Changing a minibinder against a DUF1488 domain

The target is a DUF1488 domain-containing protein from Bradyrhizobium.

Target sequence: MDGFKIKIARIEIISPNERGEDLRLAFQFESDQTSFSLPVFLNSREFDDTEVVEVARSKLYEVFRQLCDQCKVWQLSDDERRKLASINARPAS

Starting binder sequence: SREAIEELLRIVEEYRREIARLRAAGLFGSEEARRVRREIGRRQARVLPAVMADIPNKPADPRLQLIFILGRLEEAQ

Here is the predicted structure of the unmutated complex.
Amino acid sequence: MDGFKIKIARIEIISPNERGEDLRLAFQFESDQTSFSLPVFLNSREFDDTEVVEVARSKLYEVFRQLCDQCKVWQLSDDERRKLASINARPAS
Amino acid sequence: SREAIEELLRIVEEYRREIARLRAAGLFGSEEARRVRREIGRRQARVLPAVMADIPNKPADPRLQLIFILGRLEEAQ
């Protein structure tokens, strides 16, 4: 498996938040390793209906870009991974 | 049906071209733009029920149905 299946699971009108966003699009992401949902909020008055999904996807891209940057420090080198695996090795005793 | 989906996509493409032209001319808020939106809206409303007939778990609001189906059709491509 090489990636996520992404779809819009739900769209609804909500009471406007502080930014005036009244449209909620729930995106579902599924892969072999994980499954999750993320909402995207938009102000329906700023965008024509045929632009809404494109704009929502653009906002998701920026979220993922920021998360990727933040998670970079979580990466393990091959040496670090091997050290952690030795903790789980069968005890000699 | 397939025929209704193809007609909806033609309507949306025509609309996108018209709105892009009006935006480039600085006329997005004009009476001409309002007329274009109304005419396209009428054509979409005539076709949308046939497009949505086989769609499970669709939103009840017709405006949300248009947004929903456009997203699903793009996912299929």
């Amino acid at each position: 498996m090489d990636g996520f299946k992404i779809k819009i699971a739900r769209i609804e009108i909500i009471s406007p938040n502080e930014r005036g966003e009244d449209l909620r699009l729930a995106f579902q992401f599924e892969s072999d390793q994980t499954s999750f949902s993320l909402p995207v909020f938009l102000n329906s008055r700023e965008f024509d209906d045929t632009e809404v999904v494109e704009v929502a996807r653009s906002k998701l891209y920026e979220v993922f870009r920021q998360l990727c940057d933040q998670c970079k420090v979580w990466q393990l080198s091959d040496d670090e991974r091997r050290k952690l695996a030795s903790i789980n090795a069968r005890p000699a005793s | 049906s397939r025929e209704a989906i193809e007609e909806l996509l033609r309507i949306v493409e025509e609309y996108r071209r018209e709105i892009a032209r009006l935006r480039a001319a600085g006329l997005f808020g004009s009476e001409e733009a309002r007329r274009v939106r109304r005419e396209i809206g009428r054509r979409q409303a005539r076709v949308l029920p046939a497009v949505m007939a086989d769609i499970p778990n669709k939103p009840a609001d017709p405006r949300l149905q248009l947004i929903f189906i456009l997203g699903r059709l793009e996912e299929a491509q």

All structures and outcomes here are computed predictions about the binding interface, not measurements.

Mutant 1. The template, meaning the best design so far, is initially the starting binder. Its L64 packs against target I11, E12 and I13, F68 against target I11, and R72 hydrogen-bonds to the target's I8 backbone. Does L64->I/F68->M/R72->I tend to improve or spoil binding? Result: It is predicted to spoil it. No reliable pose emerges, so contacts cannot show which change matters.

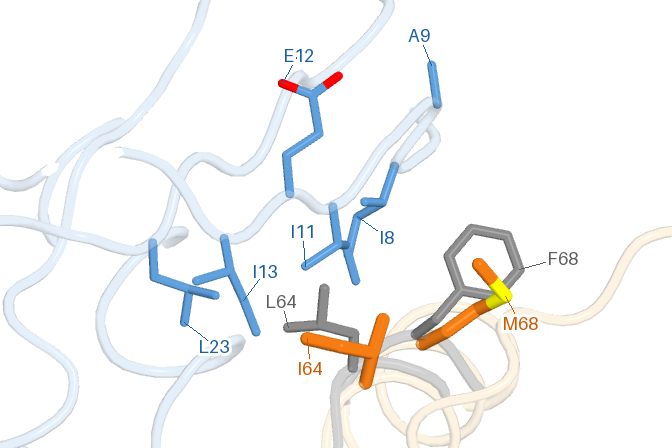
L64->I/F68->M beside target I11, E12 and I13, with old side chains gray, new ones orange and target residues blue. Here and below, any dashes link polar atoms that lie close in one sampled model; the text counts only contacts that most of the models share.

Mutant 2. Binder R16 hydrogen-bonds to the target's T50 backbone, and I67 nestles against target I11, D49 and V52. Before we order R16->N/I67->R, does it hurt binding? Result: Yes, predicted binding suffers. The binder's placement becomes uncertain, perhaps because a long, charged arginine suits this largely hydrophobic spot poorly.

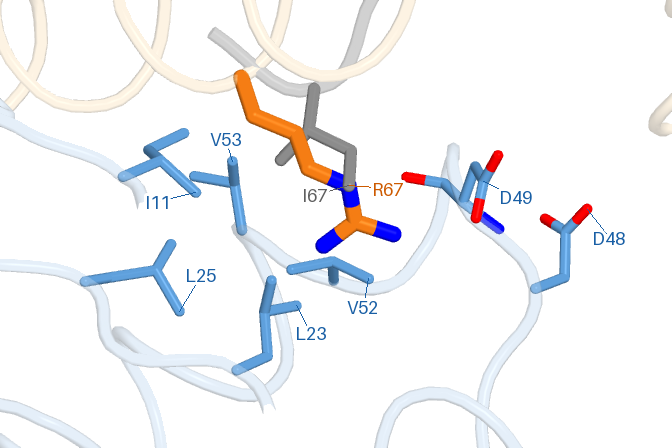
I67->R laid onto the template's pose, near target I11, D49 and V52.

Mutant 3. Binder R37 has no steady contact, L64 covers target I11 to I13, and E75 touches target K7 and the I8 backbone. How does R37->K/L64->A/E75->R fare against the template? Result: It fares worse in the prediction, with no dependable pose. An arginine beside target K7 might be repelled.

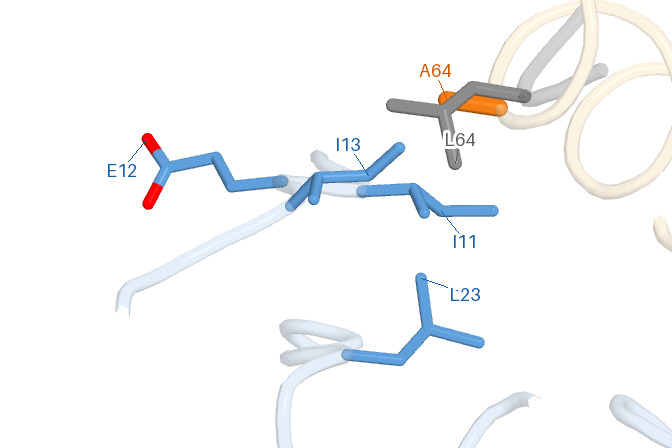
L64->A beside target I11, E12, I13 and L23.

Mutant 4. Binder R63 salt-bridges to target D49 and hydrogen-bonds to the S44 backbone, while F68 rests on target I11. Is R63->N/F68->Y likely to improve binding or spoil it? Result: The model expects it to spoil it. No clear pose forms. Asparagine cannot supply a salt bridge, which may contribute.

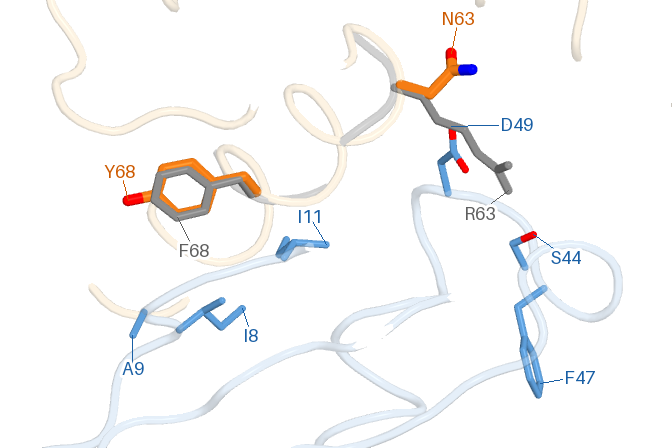
R63->N/F68->Y near target I11, S44 and D49.

Mutant 5. Binder I67 contacts target I11, D49 and V52, L70 lies against target T50, and E74 pairs with target R57. Would I67->N/L70->Y/E74->W hurt binding? Result: Yes, computed binding weakens, and the pose is unresolved. Trading a hydrophobic contact for a polar one while adding two bulky rings may disturb the fit of the binder's third helix.

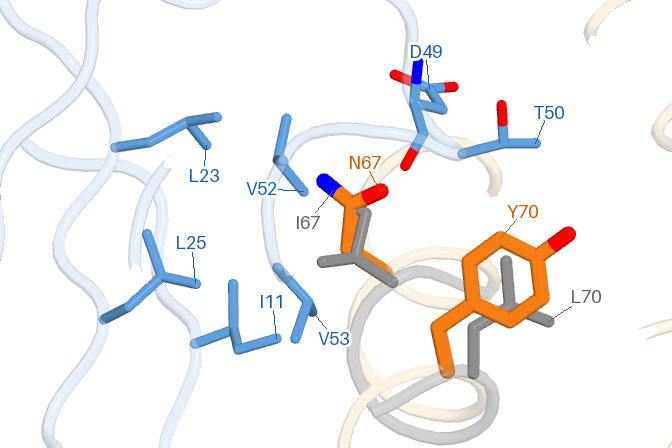
I67->N/L70->Y near target I11, D49, T50 and V52.

Mutant 6. Binder Y15 hydrogen-bonds to target D48 and packs on D48 and T50, while L64 spans target I11 to I13. How does Y15->R/L64->A compare with the template? Result: It is predicted to fare far better and becomes the template. R15 keeps the packing and salt-bridges to target D48, while A64 touches only target I11. Binder R37 also pairs with target D48, F28 reaches target E46 and D61 reaches target I13, although R16 loses its hydrogen bond. Positive charge probably suits this acidic loop, but neither change is tested alone.

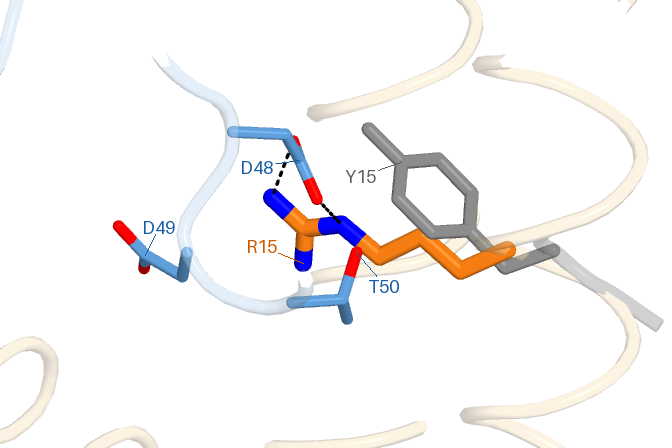
Y15->R beside target D48, D49 and T50.

Mutant 7. Binder E39 and I40, in the second helix, make no lasting contact with the target. Does E39->R/I40->F tend to improve or spoil binding? Result: It is predicted to improve it, and both changes join the template. Neither new residue contacts the target steadily, and some contacts vanish, including binder R37's salt bridge to target D48. The contacts do not explain this gain.

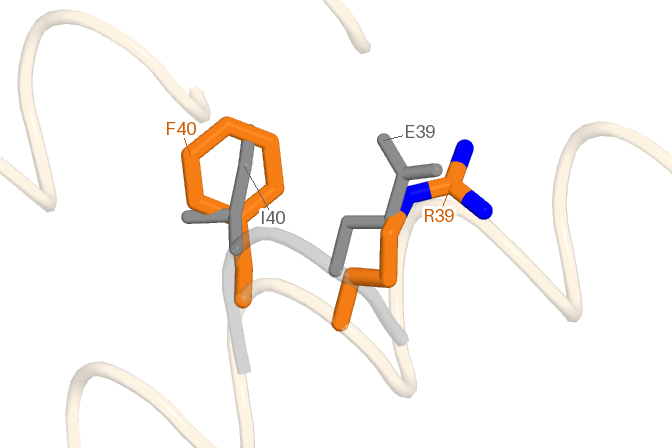
E39->R/I40->F, with no target residue close enough to draw.

Mutant 8. Binder F28, in a loop, lies across target E46, F47 and D48, and E74 salt-bridges to target R57. Before F28->V/E74->Q goes on the order sheet, does it hurt binding? Result: Yes, predicted binding suffers greatly. Q74 still hydrogen-bonds to target R57, but V28 loses contact, and binder R23 lets go of the target's E46 backbone. Valine is probably too short to replace the ring.

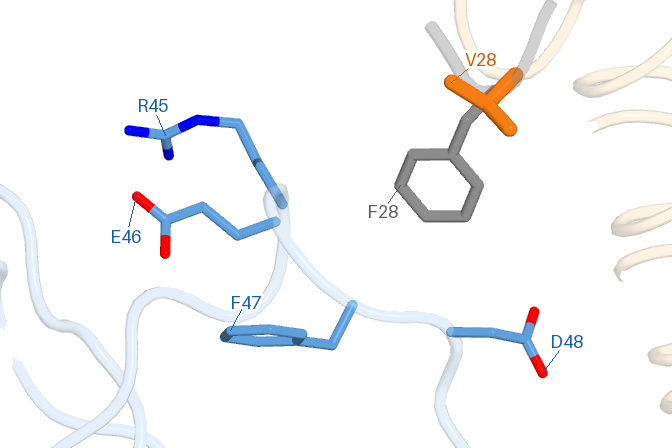
F28->V beside target E46, F47 and D48.

Mutant 9. Binder F28 covers target E46 to D48, I67 meets target I11, D49 and V52, and F68 meets target I8 and I11. How does F28->W/I67->V/F68->G fare? Result: Far worse, the model predicts. W28 and V67 keep their partners, and W28 adds a hydrogen bond to the target's E46 backbone. G68, however, only grazes target I11, and binder R72 loses its bond to target I8. Glycine removes hydrophobic packing and tends to loosen helices, making it a likely contributor.

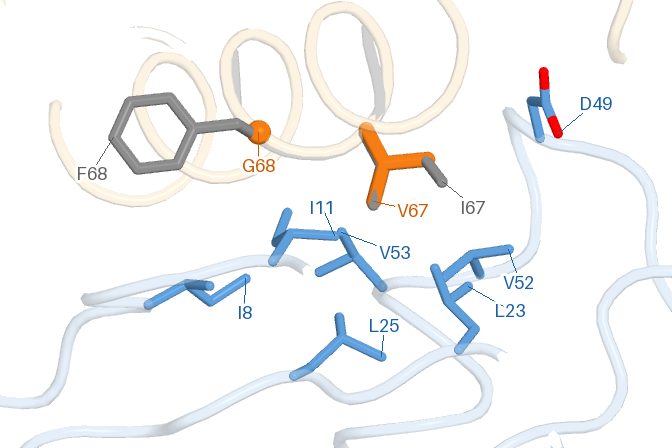
I67->V/F68->G near target I8, I11, D49 and V52.

Mutant 10. Binder V12 touches target T50, F28 touches target E46 to D48, and A64 touches target I11. Will V12->A/F28->I/A64->F improve binding or spoil it? Result: It is expected to spoil it badly. F64 spreads over target I11, E12, I13 and L23, but A12 scarcely reaches target T50 and I28 loses contact. Added packing in one place apparently does not offset losses elsewhere.

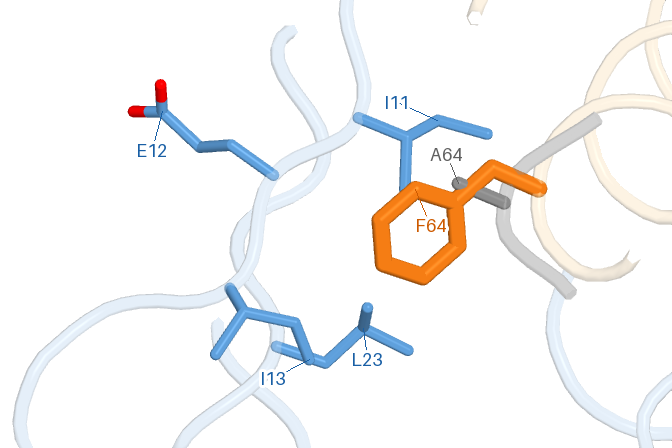
A64->F beside target I11, E12, I13 and L23.

Mutant 11. Binder R23 salt-bridges to target E51 and hydrogen-bonds to the E46 backbone, I67 packs on target I11, D49 and V52, and R72 bonds to the target's I8 backbone. Does R23->F/I67->V/R72->Y hurt binding? Result: Yes, predicted binding suffers severely, leaving no trustworthy pose. Phenylalanine can make neither of R23's polar interactions, which may be part of the reason.

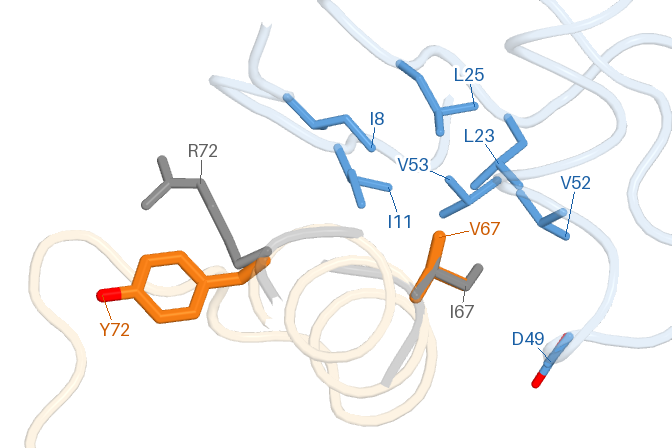
I67->V/R72->Y near target I8, I11, D49 and V52.

Mutant 12. Binder I67 and F68 share target I11, while E75 meets target K7 and the I8 backbone. How does I67->R/F68->L/E75->R stand against the template? Result: It fares far worse in the computation, and no convincing pose appears. One arginine at a hydrophobic patch and another near a lysine could both be unfavorable.

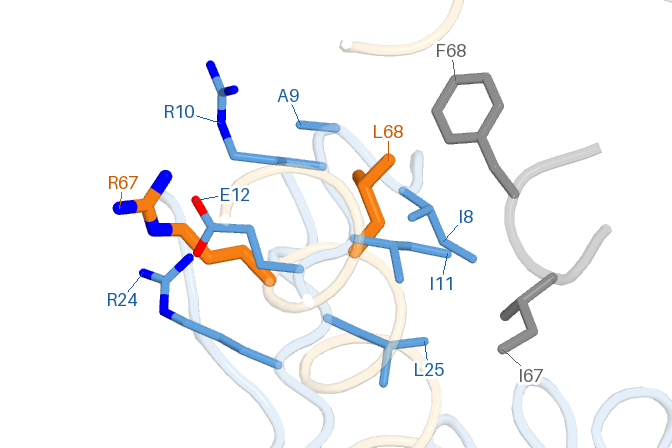
I67->R/F68->L laid onto the template's pose, near target I8, I11 and L25.

Mutant 13. Binder R15 pairs with target D48 and packs on T50, and I67 sits against target I11, D49 and V52. Does R15->K/I67->T tend to improve or spoil binding? Result: It is predicted to spoil it. K15 salt-bridges to target D48 and D49, and T67 hydrogen-bonds to the D49 backbone, but binder R63 loses its own bridge to that aspartate. The new polar contacts may not repay that loss and threonine's smaller hydrophobic surface.

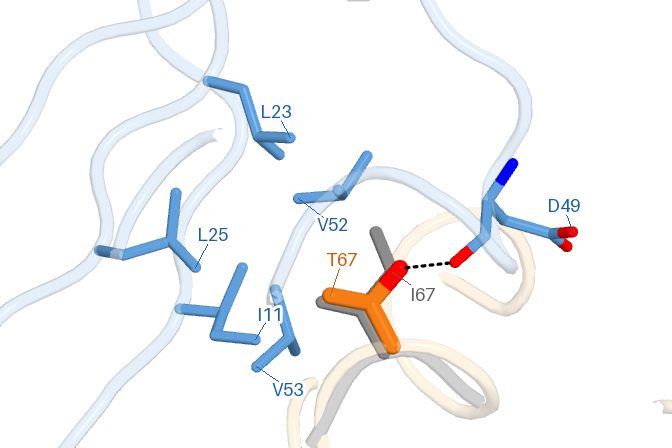
I67->T near target I11, D49 and V52.

Mutant 14. Binder F28 rests on target E46 to D48, and I67 on target I11, D49 and V52. Before ordering F28->E/I67->R, should we expect it to hurt binding? Result: Yes, modelled binding drops sharply, without a settled pose. Glutamate would face two acidic target residues, and arginine again replaces a hydrophobic contact.

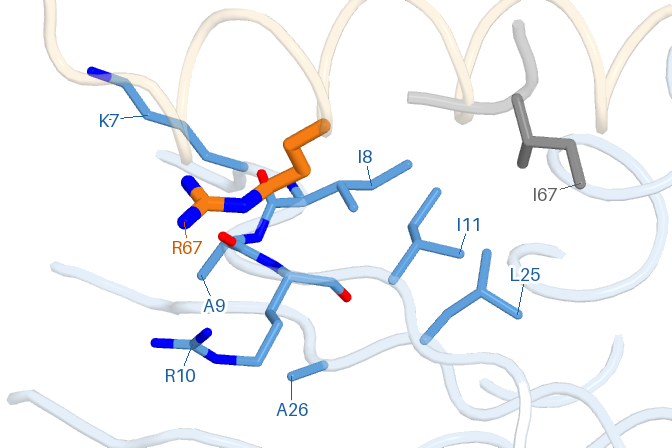
I67->R laid onto the template's pose, near target I8, I11 and L25.

Mutant 15. Binder V12 packs against target T50, while P59 just brushes target I11. How does V12->Y/P59->D fare? Result: It is predicted to fare far worse. Y12 keeps the packing and hydrogen-bonds to the target's T50 backbone, while D59 has no steady contact. Binder L70 loses target T50, and R72 its bond to target I8. The larger ring may displace the third helix, or losing proline may loosen the loop before it.

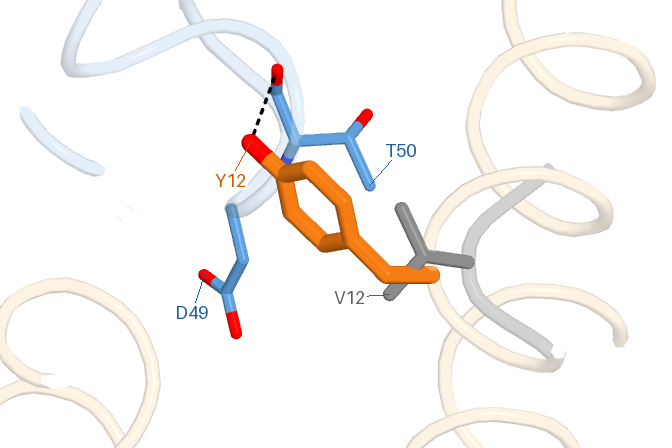
V12->Y beside target D49 and T50.

Mutant 16. Binder R63 packs and salt-bridges with target D49, and A64 touches target I11. Is R63->Y/A64->F more likely to improve or spoil binding? Result: To spoil it, by prediction. Y63 packs on target L23 and D49 without the salt bridge, and F64 covers target I11 to I13. Binder D61, I67 and F68 each lose a contact, suggesting that the rings crowd their neighbors.

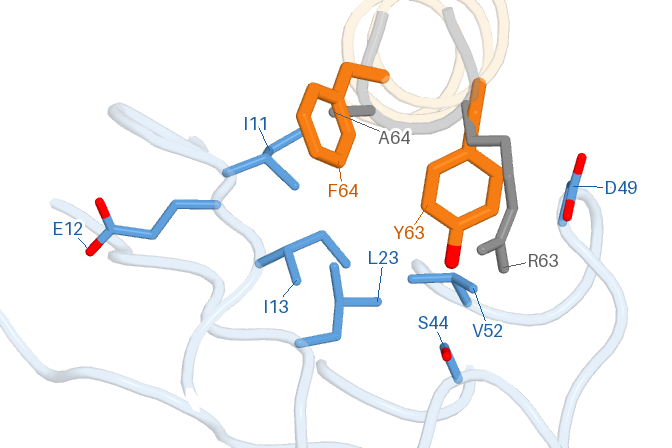
R63->Y/A64->F near target I11, I13, L23 and D49.

Mutant 17. Binder R37 skims target D48, G41 has no steady contact, and E74 salt-bridges to target R57. Does R37->K/G41->A/E74->T hurt binding? Result: No, it is predicted to help, and all three changes enter the template. K37 and A41 add no contacts. T74 and the binder's G71 backbone hydrogen-bond to target R57, while binder R16 gains packing on target T50 and a salt bridge to E54. Threonine may let R57 approach the backbone, and alanine may steady the second helix, but their effects cannot be separated.

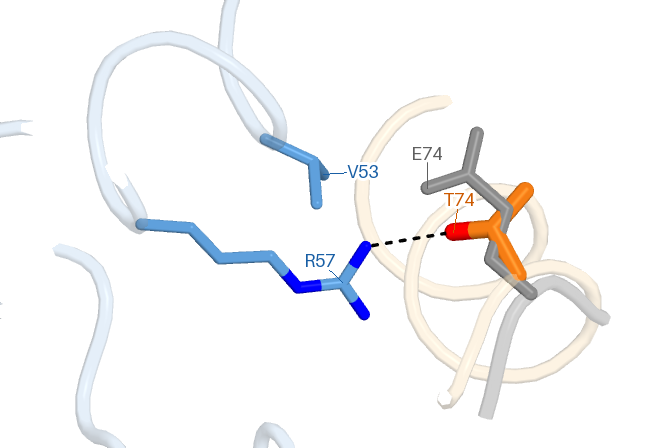
E74->T beside target V53 and R57.

Mutant 18. Binder R15 and R63 salt-bridge to target D48 and D49 respectively, and F68 packs on target I11. How does R15->E/R63->A/F68->L compare with the template? Result: It fares far worse in the prediction, with no credible pose. Removing two positive charges and adding a negative one probably sets the binder against the acidic loop.

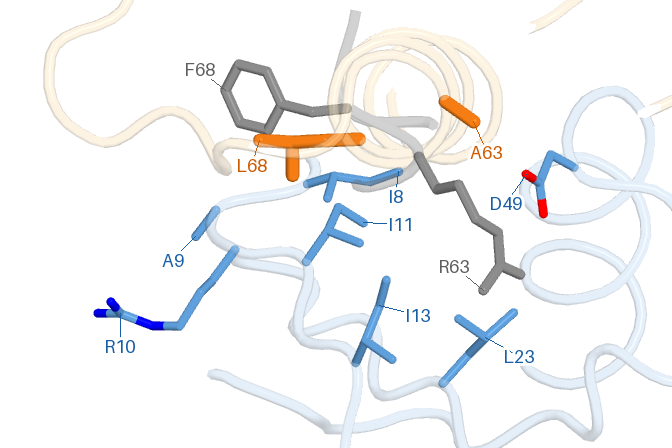
R15->E is part of this mutant, while the view shows R63->A/F68->L laid onto the template's pose near target I11, I13 and D49.

The best design overall is mutant 17, carrying Y15->R/R37->K/E39->R/I40->F/G41->A/L64->A/E74->T. Its interface is modelled with confidence, and its predicted binding is far better than the starting binder's.

Final binder sequence: SREAIEELLRIVEERRREIARLRAAGLFGSEEARRVKRRFARRQARVLPAVMADIPNKPADPRAQLIFILGRLTEAQ

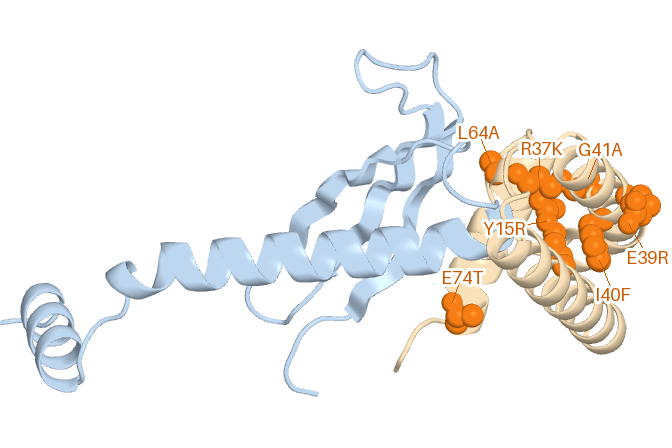
The whole final complex, with the target pale blue, the binder pale orange and side chains that differ from the start as orange spheres.

What does this target want? Every mutant combines changes, so single-position preferences are inferences. The predictions favor positive charge along the target's acidic stretch: binder R15 at D48, R63 at D49, R23 at E51 and R16 at E54. They favor hydrophobic packing from binder I67 and F68 around target I11, V12 and L70 on target T50, and F28 across target E46 to D48. A small alanine serves at binder position 64. Hydrogen bonds from binder T74 and the G71 backbone hold target R57, and binder R72 bonds to the target's I8 backbone.

The predictions argue against acidic binder residues at 15 or 28, shorter side chains at 28 or 68, polar or charged ones at 67, bulky rings at 12 or 64, and giving up the arginine at 23 or 63. Even a new contact is a poor bargain when established ones are lost with it.